The starting design was a 78-residue minibinder that sat with its third and fourth helices against a largely helical surface of the target, RNA polymerase subunit sigma-70 from Alphaproteobacteria (possibly a single domain of it). Nothing was measured at the bench; all structures and effects on binding were computed.

Target sequence: MDFKAVLQENGAMLSRIVSSYEADPALQQELLQDVSLALWQALPTYRGTGSLKGFMAKVAQNRCISHVGRAVRQPRKAELDDNMVSATAGPEETVSKQQQREHLLGAVRNLPLPLRQVTTLALEGFSHREIGEALNISENNAMVRFSRAKSALKKSLSSRSEGGAGL

Starting binder sequence: MKEEKFIKFLRKIIKRKKPKHPELYEKYAREAFKALKEKDEKRIVKVAQKVSKESGSALDHFQFLAFALDAYEAAEKE

Backbone model:
């Protein structure tokens, strides 16, 4: 298994993981670089235990967590965030679908890190057992965290659809 | 190994995989070759970053990196 083939098959997953932790385009580019170098250095250490996809997701997620931790500890990033900038490119499809994807990603990014970690992997199709292995927690703990994350996401997403209708 | 050989293989991969922004991959091909020839991992990743910044897509970062590595390996085998 070589690095270029792994990137070819899993690039979309890696892109989605990064987007779950960083919304700012400039900071996302820093994170992409960090993830790529980390994967390049870590892949030779993969010994075939567990899935390669899970190994890569774990490496990428660890860089994402470190990135978020640096942002919290560094005052220069005391901006609150979340300026939702909507780019209107096409009339019917681009605005609505981009807003839906950005809304979901925003809700995921607002989850506490333990819930976000489980959610990000679950959205990539990992089972609770695989998630537990990747995060070094029990399968039951992964299941409980994901259940809590789903409840939080439901509240975040449904309040938006109800609250926007009047105005 | 010659730059032209690398570019030939990269174009074959682009034609086969049909990325959304093939022109950006070609635009940065020579820079990628230089980075790979020097075995400079940070530099090749930075080239991929330029592609993704210009395309607006994080996917292009990983996909370009994969294509460039694949093309370089193929060019070395010949």
């Amino acid at each position: 298994m070589d690095f270029k083939a792994v990137l070819q098959e899993n690039g979309a997953m890696l892109s989605r993981i990064v987007s779950s932790y960083e919304a700012d385009p400039a900071l996302q580019q820093e994170l992409l670089q960090d993830v790529s170098l980390a994967l390049w250095q870590a892949l030779p250490t993969y010994r075939g235990t567990g899935s390669l996809k899970g190994f890569m997701a774990k490496v990428a997620q660890n860089r994402c967590i470190s990135h978020v931790g640096r942002a919290v500890r560094q005052p220069r990033k005391a901006e609150l965030d979340d300026n939702m900038v909507s780019a209107t490119a096409g009339p019917e499809e681009t605005v609505s679908k981009q807003q839906q994807r950005e809304h979901l990603l925003g809700a995921v990014r607002n989850l506490p890190l333990p819930l976000r970690q489980v959610t990000t992997l679950a959205l990539e199709g990992f089972s609770h057992r695989e998630i537990g292995e990747a995060l070094n927690i029990s399968e039951n703990n992964a299941m409980v965290r994901f259940s809590r994350a789903k409840s939080a996401l439901k509240k975040s997403l449904s309040s938006r659809s109800e609250g926007g209708a009047g105005l | 190994m010659k730059e032209e050989k690398f570019i030939k293989f990269l174009r074959k991969i682009i034609k086969r995989k049909k990325p959304k922004h093939p022109e950006l991959y070609e635009k940065y091909a020579r820079e990628a070759f230089k980075a790979l020839k020097e075995k400079d991992e940070k530099r090749i990743v930075k080239v991929a970053q330029k592609v993704s910044k210009e395309s607006g897509s994080a996917l292009d970062h990983f996909q370009f990196l994969a294509f460039a590595l694949d093309a370089y390996e193929a060019a070395e085998k010949e």

On binder helix 4, Phe62 lay among target Gly11, Leu14, Ser15, Leu32 and Val35, and the adjacent His61 hydrogen-bonded to target Ser36. Farther along, Leu65, Ala66 and Leu69 covered the area around target Phe3 and Leu7, and Glu73 formed a salt bridge with target Lys4. Binder helix 3 ran along the target from Trp40 to Gln29. Each variant was made from, and compared with, the running best, initially this design.

The predicted interaction with the target suffered in the variant combining Phe62 to His with Phe67 to Ile. Binder Phe62 had occupied a mostly nonpolar patch, whereas Phe67 only grazed target Gln8. The variant could not be placed reliably, so its contacts were unknown. A polar imidazole may have suited that patch poorly, but the effects of the two mutations could not be separated.

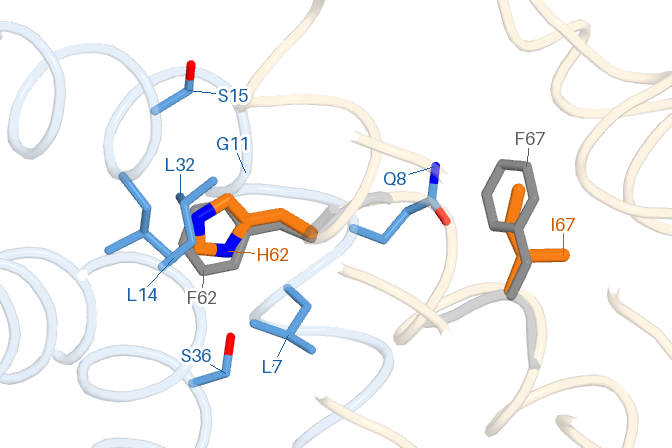
Phe62 to His and Phe67 to Ile, laid onto the earlier pose near target Gln8, Leu14 and Leu32, with old side chains in gray, new ones in orange and target residues in blue. Each close-up shows one of several predicted models, with close polar atoms joined by dashes; the text follows the consensus of the predictions, so the two can differ.

The mutation Ile44 to Leu left the modelled interaction essentially alone and was not kept. Both side chains rested against target Trp40 from helix 3, which suggested that this contact was indifferent to where the aliphatic chain branched.

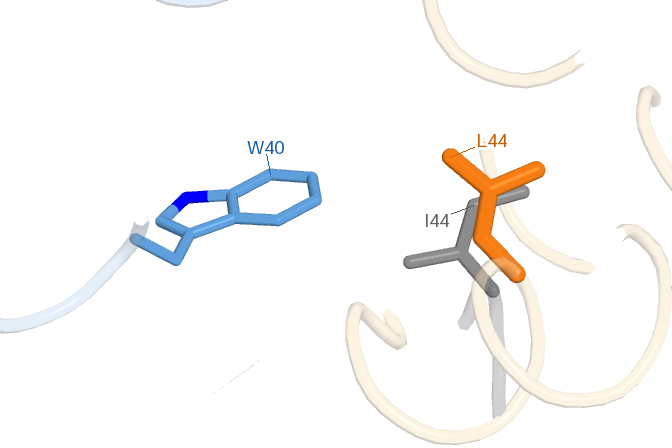
Ile44 to Leu, beside target Trp40.

With Leu65 to Tyr included, the binder was expected to underperform the running best. The leucine, on helix 4, had lain against target Phe3 and Leu7, and no dependable arrangement emerged for the tyrosine variant. A larger, rigid ring ending in a hydroxyl was probably hard to accommodate on this hydrophobic surface.

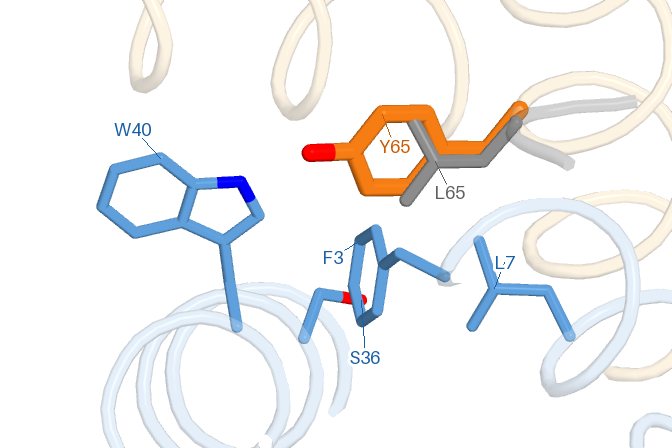
Leu65 to Tyr, with target Phe3, Leu7, Ser36 and Trp40.

Computed binding suffered when His61 to Glu was paired with Phe62 to His. The original residues both touched target Leu32, and His61 also supplied the hydrogen bond to target Ser36. The variant's position on the target was uncertain. Burying a carboxylate and a more polar ring side by side could have been costly, although neither could be blamed individually.

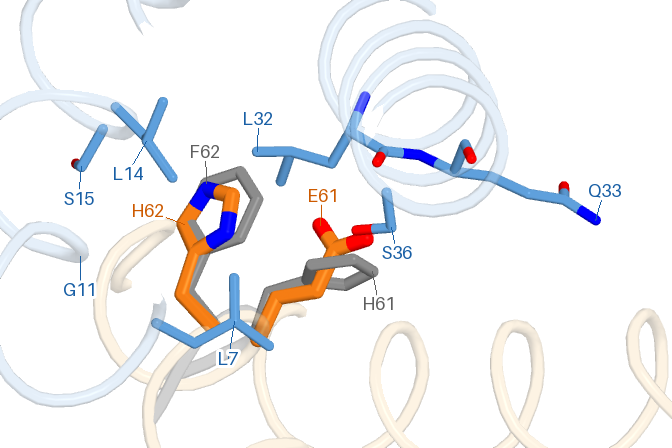
His61 to Glu and Phe62 to His, superimposed on the earlier pose with target Leu14, Leu32 and Ser36.

The effect of Val45 to Tyr was to weaken the predicted interaction. The compact valine on helix 3 had fitted against target Gln33, Ser36 and Trp40. Tyrosine may have been too bulky for that space, though there was no trustworthy model of the complex to show a clash.

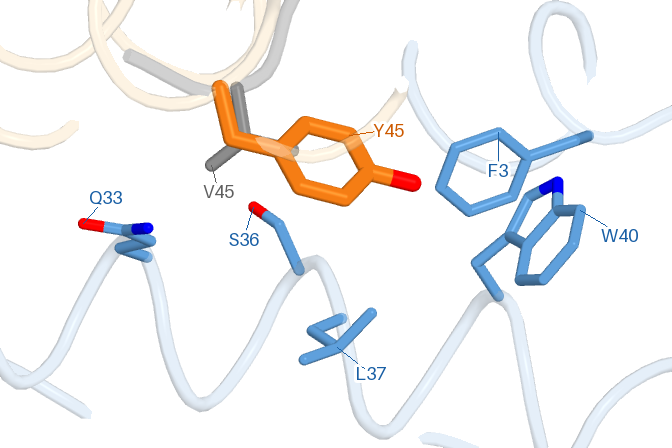
Val45 to Tyr, with target Gln33, Ser36, Leu37 and Trp40.

A binder carrying both Lys17 to Arg and Leu59 to Val was predicted to fall short of the running best. Lys17, on binder helix 1, had only brushed target Gln8, while Leu59, on helix 4, covered target Gly11 and Ala12. The new contacts could not be established. The shorter valine might have failed to reach such small residues, but an effect of the arginine was not excluded.

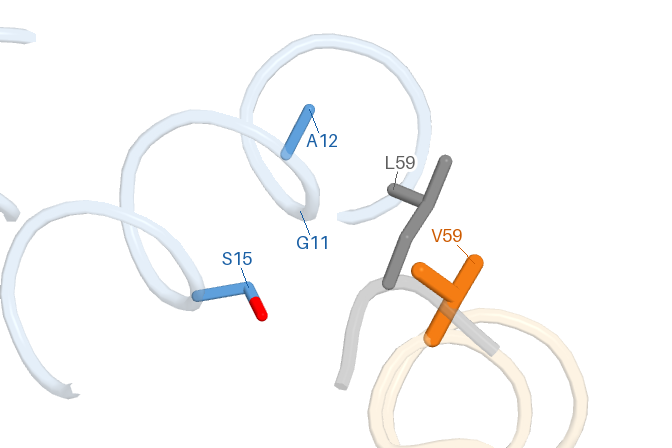
Leu59 to Val, opposite target Gly11, Ala12 and Ser15.

The modelled interaction deteriorated in the variant with His61 to Phe and Phe62 to Tyr. Phenylalanine could not reproduce the histidine's hydrogen bond to target Ser36, and tyrosine added a hydroxyl to a ring that had faced target Leu14 and Val35. Either might have mattered, and the binding mode remained unresolved. The starting design was still the running best.

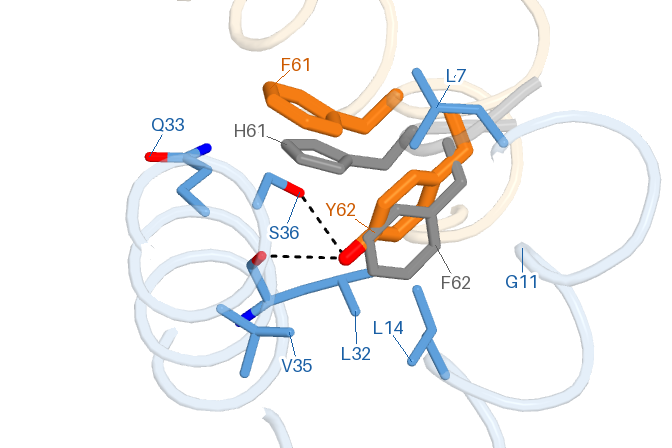
His61 to Phe and Phe62 to Tyr, with target Leu14, Leu32, Val35 and Ser36.

The mutation Glu41 to Ile greatly strengthened the predicted interaction, and this variant became the running best. The glutamate on helix 3 had touched only target Trp40, whereas isoleucine also reached target Phe3 and Leu37. Binder Ile44 and Val45 lost their own contacts with Trp40. The gain plausibly came from replacing a charge, which is costly to withdraw from water, with a hydrocarbon suited to this aromatic and aliphatic cluster.

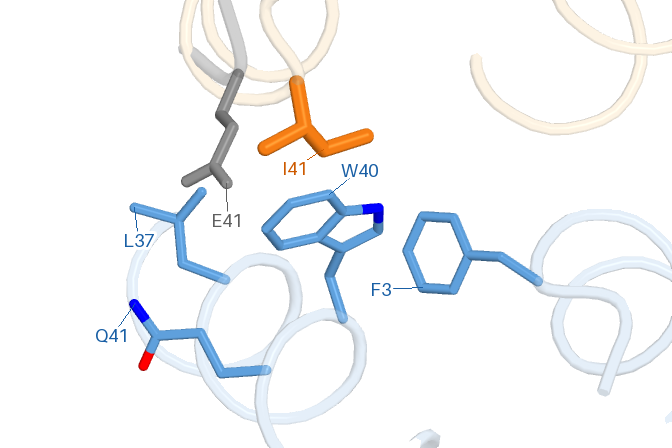
Glu41 to Ile, with target Phe3, Leu37 and Trp40.

With Ala58 to Leu and Asp70 to Glu added, the binder was expected to outbind the running best, and both mutations were carried forward. On helix 4, Leu58 kept the alanine's contacts with target Ser15 and Leu32 and extended to Val18 and Gln28. Glu70 stayed against target Lys4 but lacked, in this model, a hydrogen bond that Asp70 had made to target Gln8. Binder Lys53 also lost contact with target Gln29. Wider coverage by the leucine was an attractive explanation, though this variant alone could not establish it.

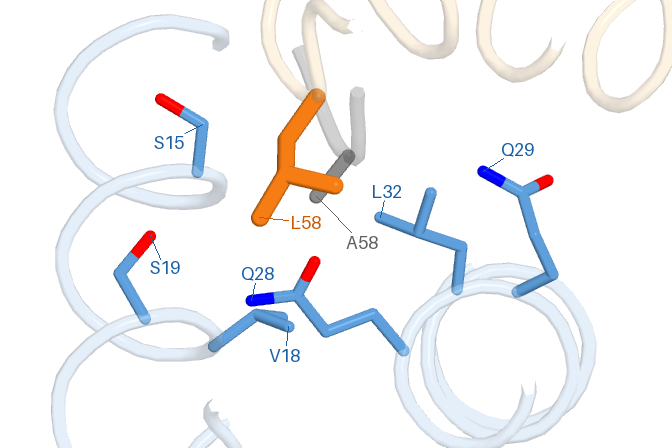
Ala58 to Leu, with target Ser15, Val18, Gln28 and Leu32.

Predicted binding suffered severely in the variant combining Ala66 to Glu with Glu73 to Ala. Glu66 remained against target Leu7 and Gln8 but lost the alanine's contact with Lys4. Ala73 gave up the salt bridge to target Lys4 and scarcely reached it, while also removing a negative charge from beside target Asp2. Either the new charge at position 66 or the missing ion pair could have been responsible.

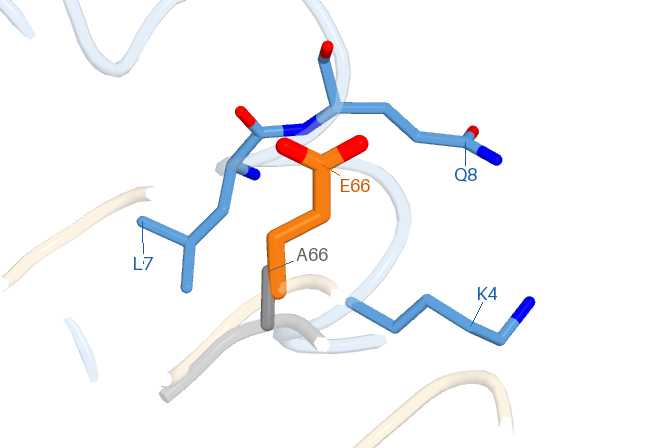
Ala66 to Glu in the double variant, with target Lys4, Leu7 and Gln8.

On its own, Ala66 to Glu also weakened the computed interaction sharply. The glutamate again lay against target Leu7 and Gln8 without touching Lys4, and probably forced a long, charged group into a close, partly hydrophobic junction. This mutation was thus sufficient for a large loss, and the value of the Glu73 salt bridge remained undetermined.

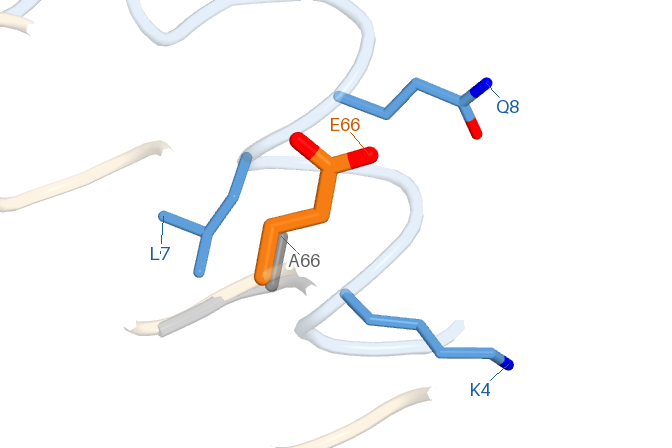
Ala66 to Glu alone, with target Lys4, Leu7 and Gln8.

A binder that included Gln49 to Leu was predicted to outbind the running best, and it took that place. The glutamine on helix 3 had hydrogen-bonded to the backbone of target Gln29 and touched Gln33. Leucine lay against target Gln29, Leu32 and Gln33, with a backbone hydrogen bond to Gln29, while binder Ile41 lost contact with target Leu37. Nonpolar packing against Leu32 and the methylene groups of the glutamines apparently served better than the side-chain amide had.

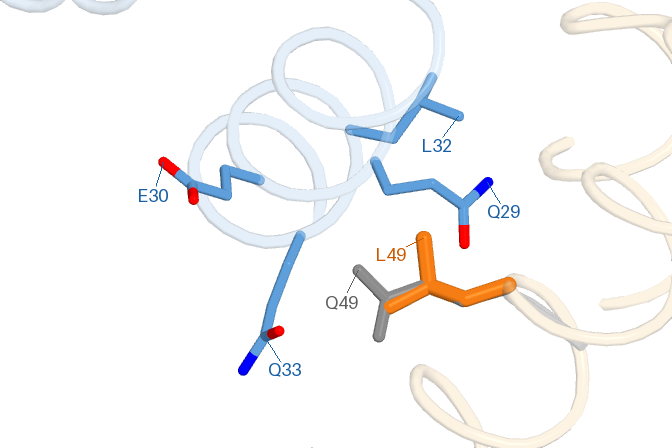
Gln49 to Leu, with target Gln29, Leu32 and Gln33.

The modelled interaction between the target and the Phe62 to Tyr variant suffered. The ring stayed among target Gly11, Leu14, Ser15 and Leu32 but exchanged Val35 for Leu7. Elsewhere, binder Leu49 lost its backbone hydrogen bond and Leu58 its contact with target Ser19, although Ile41 regained target Leu37. The hydroxyl seemed to shift the fit, consistent with a site that preferred an unsubstituted, nonpolar ring.

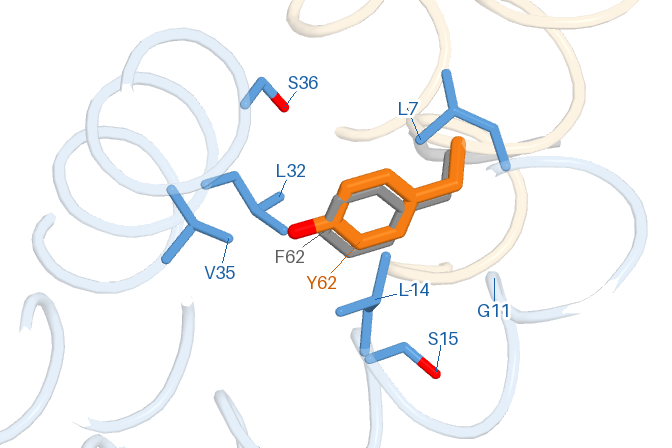
Phe62 to Tyr, with target Leu7, Gly11, Leu14, Leu32 and Val35.

The effect of Ala66 to Val was weaker predicted binding. Valine touched target Leu7 and Gln8 as alanine had, but binder Leu59 parted from target Gly11, Phe62 traded target Val35 for Leu7, and the hydrogen bond to target Gln29 passed from Leu49 to Ser52. Together with the glutamate result, this suggested that extra bulk at position 66 disturbed the seating of the helix and that charge added a further penalty.

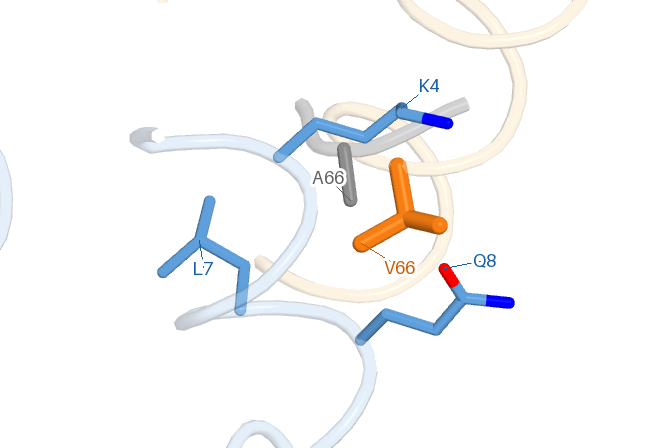
Ala66 to Val, with target Lys4, Leu7 and Gln8.

With Glu70 to Asp, a reversion, the binder was expected to track the running best closely, and Glu70 was retained. In these models, both acids touched target Lys4 and hydrogen-bonded to target Gln8. Their equivalence implied that Leu58 had provided the earlier joint gain, although the comparison was made with Leu49 already present.

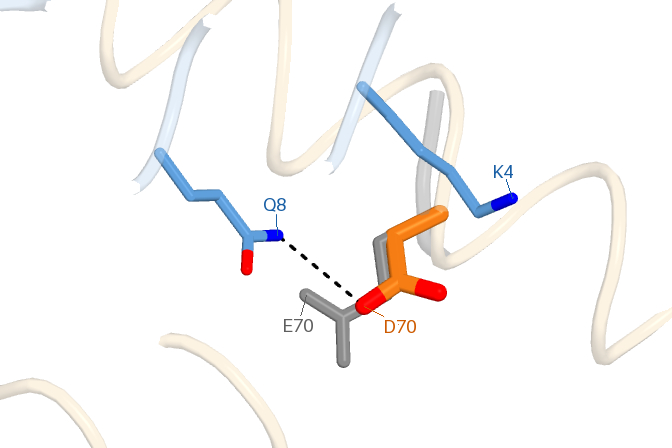
Glu70 to Asp, with target Lys4 and Gln8.

Computed binding was essentially unaffected by Leu69 to Ile, which was not adopted. Both isomers lay against target Phe3 and Lys4. Binder Ile41 picked up target Leu37 and Ser52 a hydrogen bond to target Gln29, while Leu58 lost target Ser19, with no evident net consequence.

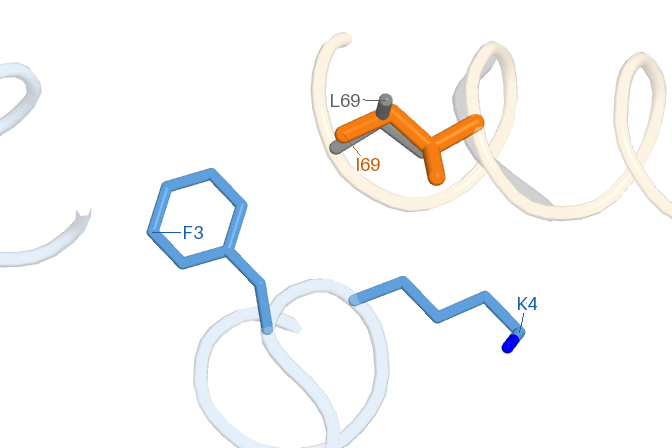
Leu69 to Ile, with target Phe3 and Lys4.

The mutation His61 to Leu greatly weakened the predicted interaction and was discarded. Histidine had both leaned on target Leu32 and hydrogen-bonded to Ser36, and no convincing placement was found for the variant. Leucine offered the serine hydroxyl no partner, so the loss plausibly reflected a need for the ring's shape and polarity together. The earlier double variants containing Glu61 or Phe61 were compatible with that reading.

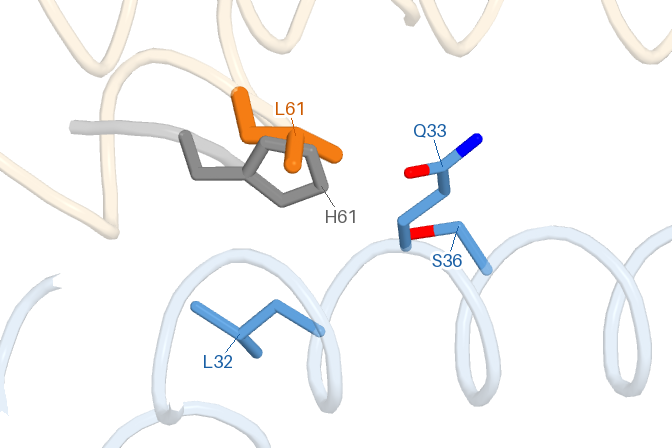
His61 to Leu, with target Leu32, Gln33 and Ser36.

The best design overall carried Glu41 to Ile, Gln49 to Leu, Ala58 to Leu and Asp70 to Glu. Its interface was modelled with confidence, and it was predicted to bind far better than the starting design.

Final binder sequence: MKEEKFIKFLRKIIKRKKPKHPELYEKYAREAFKALKEKDIKRIVKVALKVSKESGSLLDHFQFLAFALEAYEAAEKE

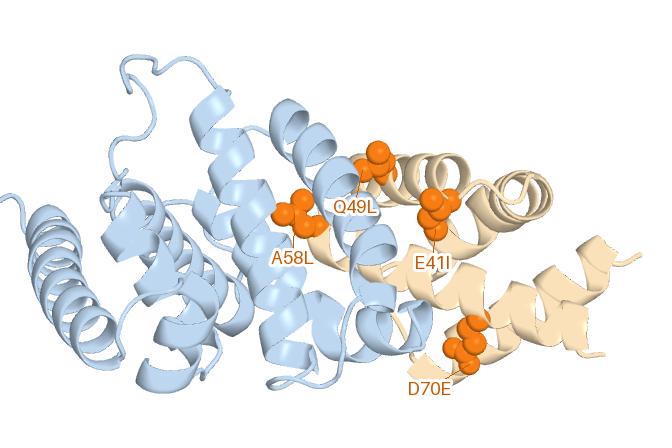
The whole final complex, with the target in pale blue, the binder in pale orange and side chains that differ from the start as orange spheres.

Taken together, the predictions favored keeping the core of binder helix 4: His61 to pair with target Ser36, Phe62 for the patch around target Leu14 and Val35, Leu65 against target Phe3 and Leu7, and a small alanine at position 66. Around that core they favored aliphatic side chains, with Ile41 on target Trp40, Leu49 beside target Leu32 and, by inference, Leu58 reaching toward target Val18. Val45 and, less certainly, Leu59 appeared worth preserving, whereas leucine or isoleucine served equally at binder positions 44 and 69, as did either acid at 70. The predictions disfavored tyrosine at 45, 62 and 65, glutamate at 41, added bulk or charge at 66, and a purely hydrophobic replacement for His61.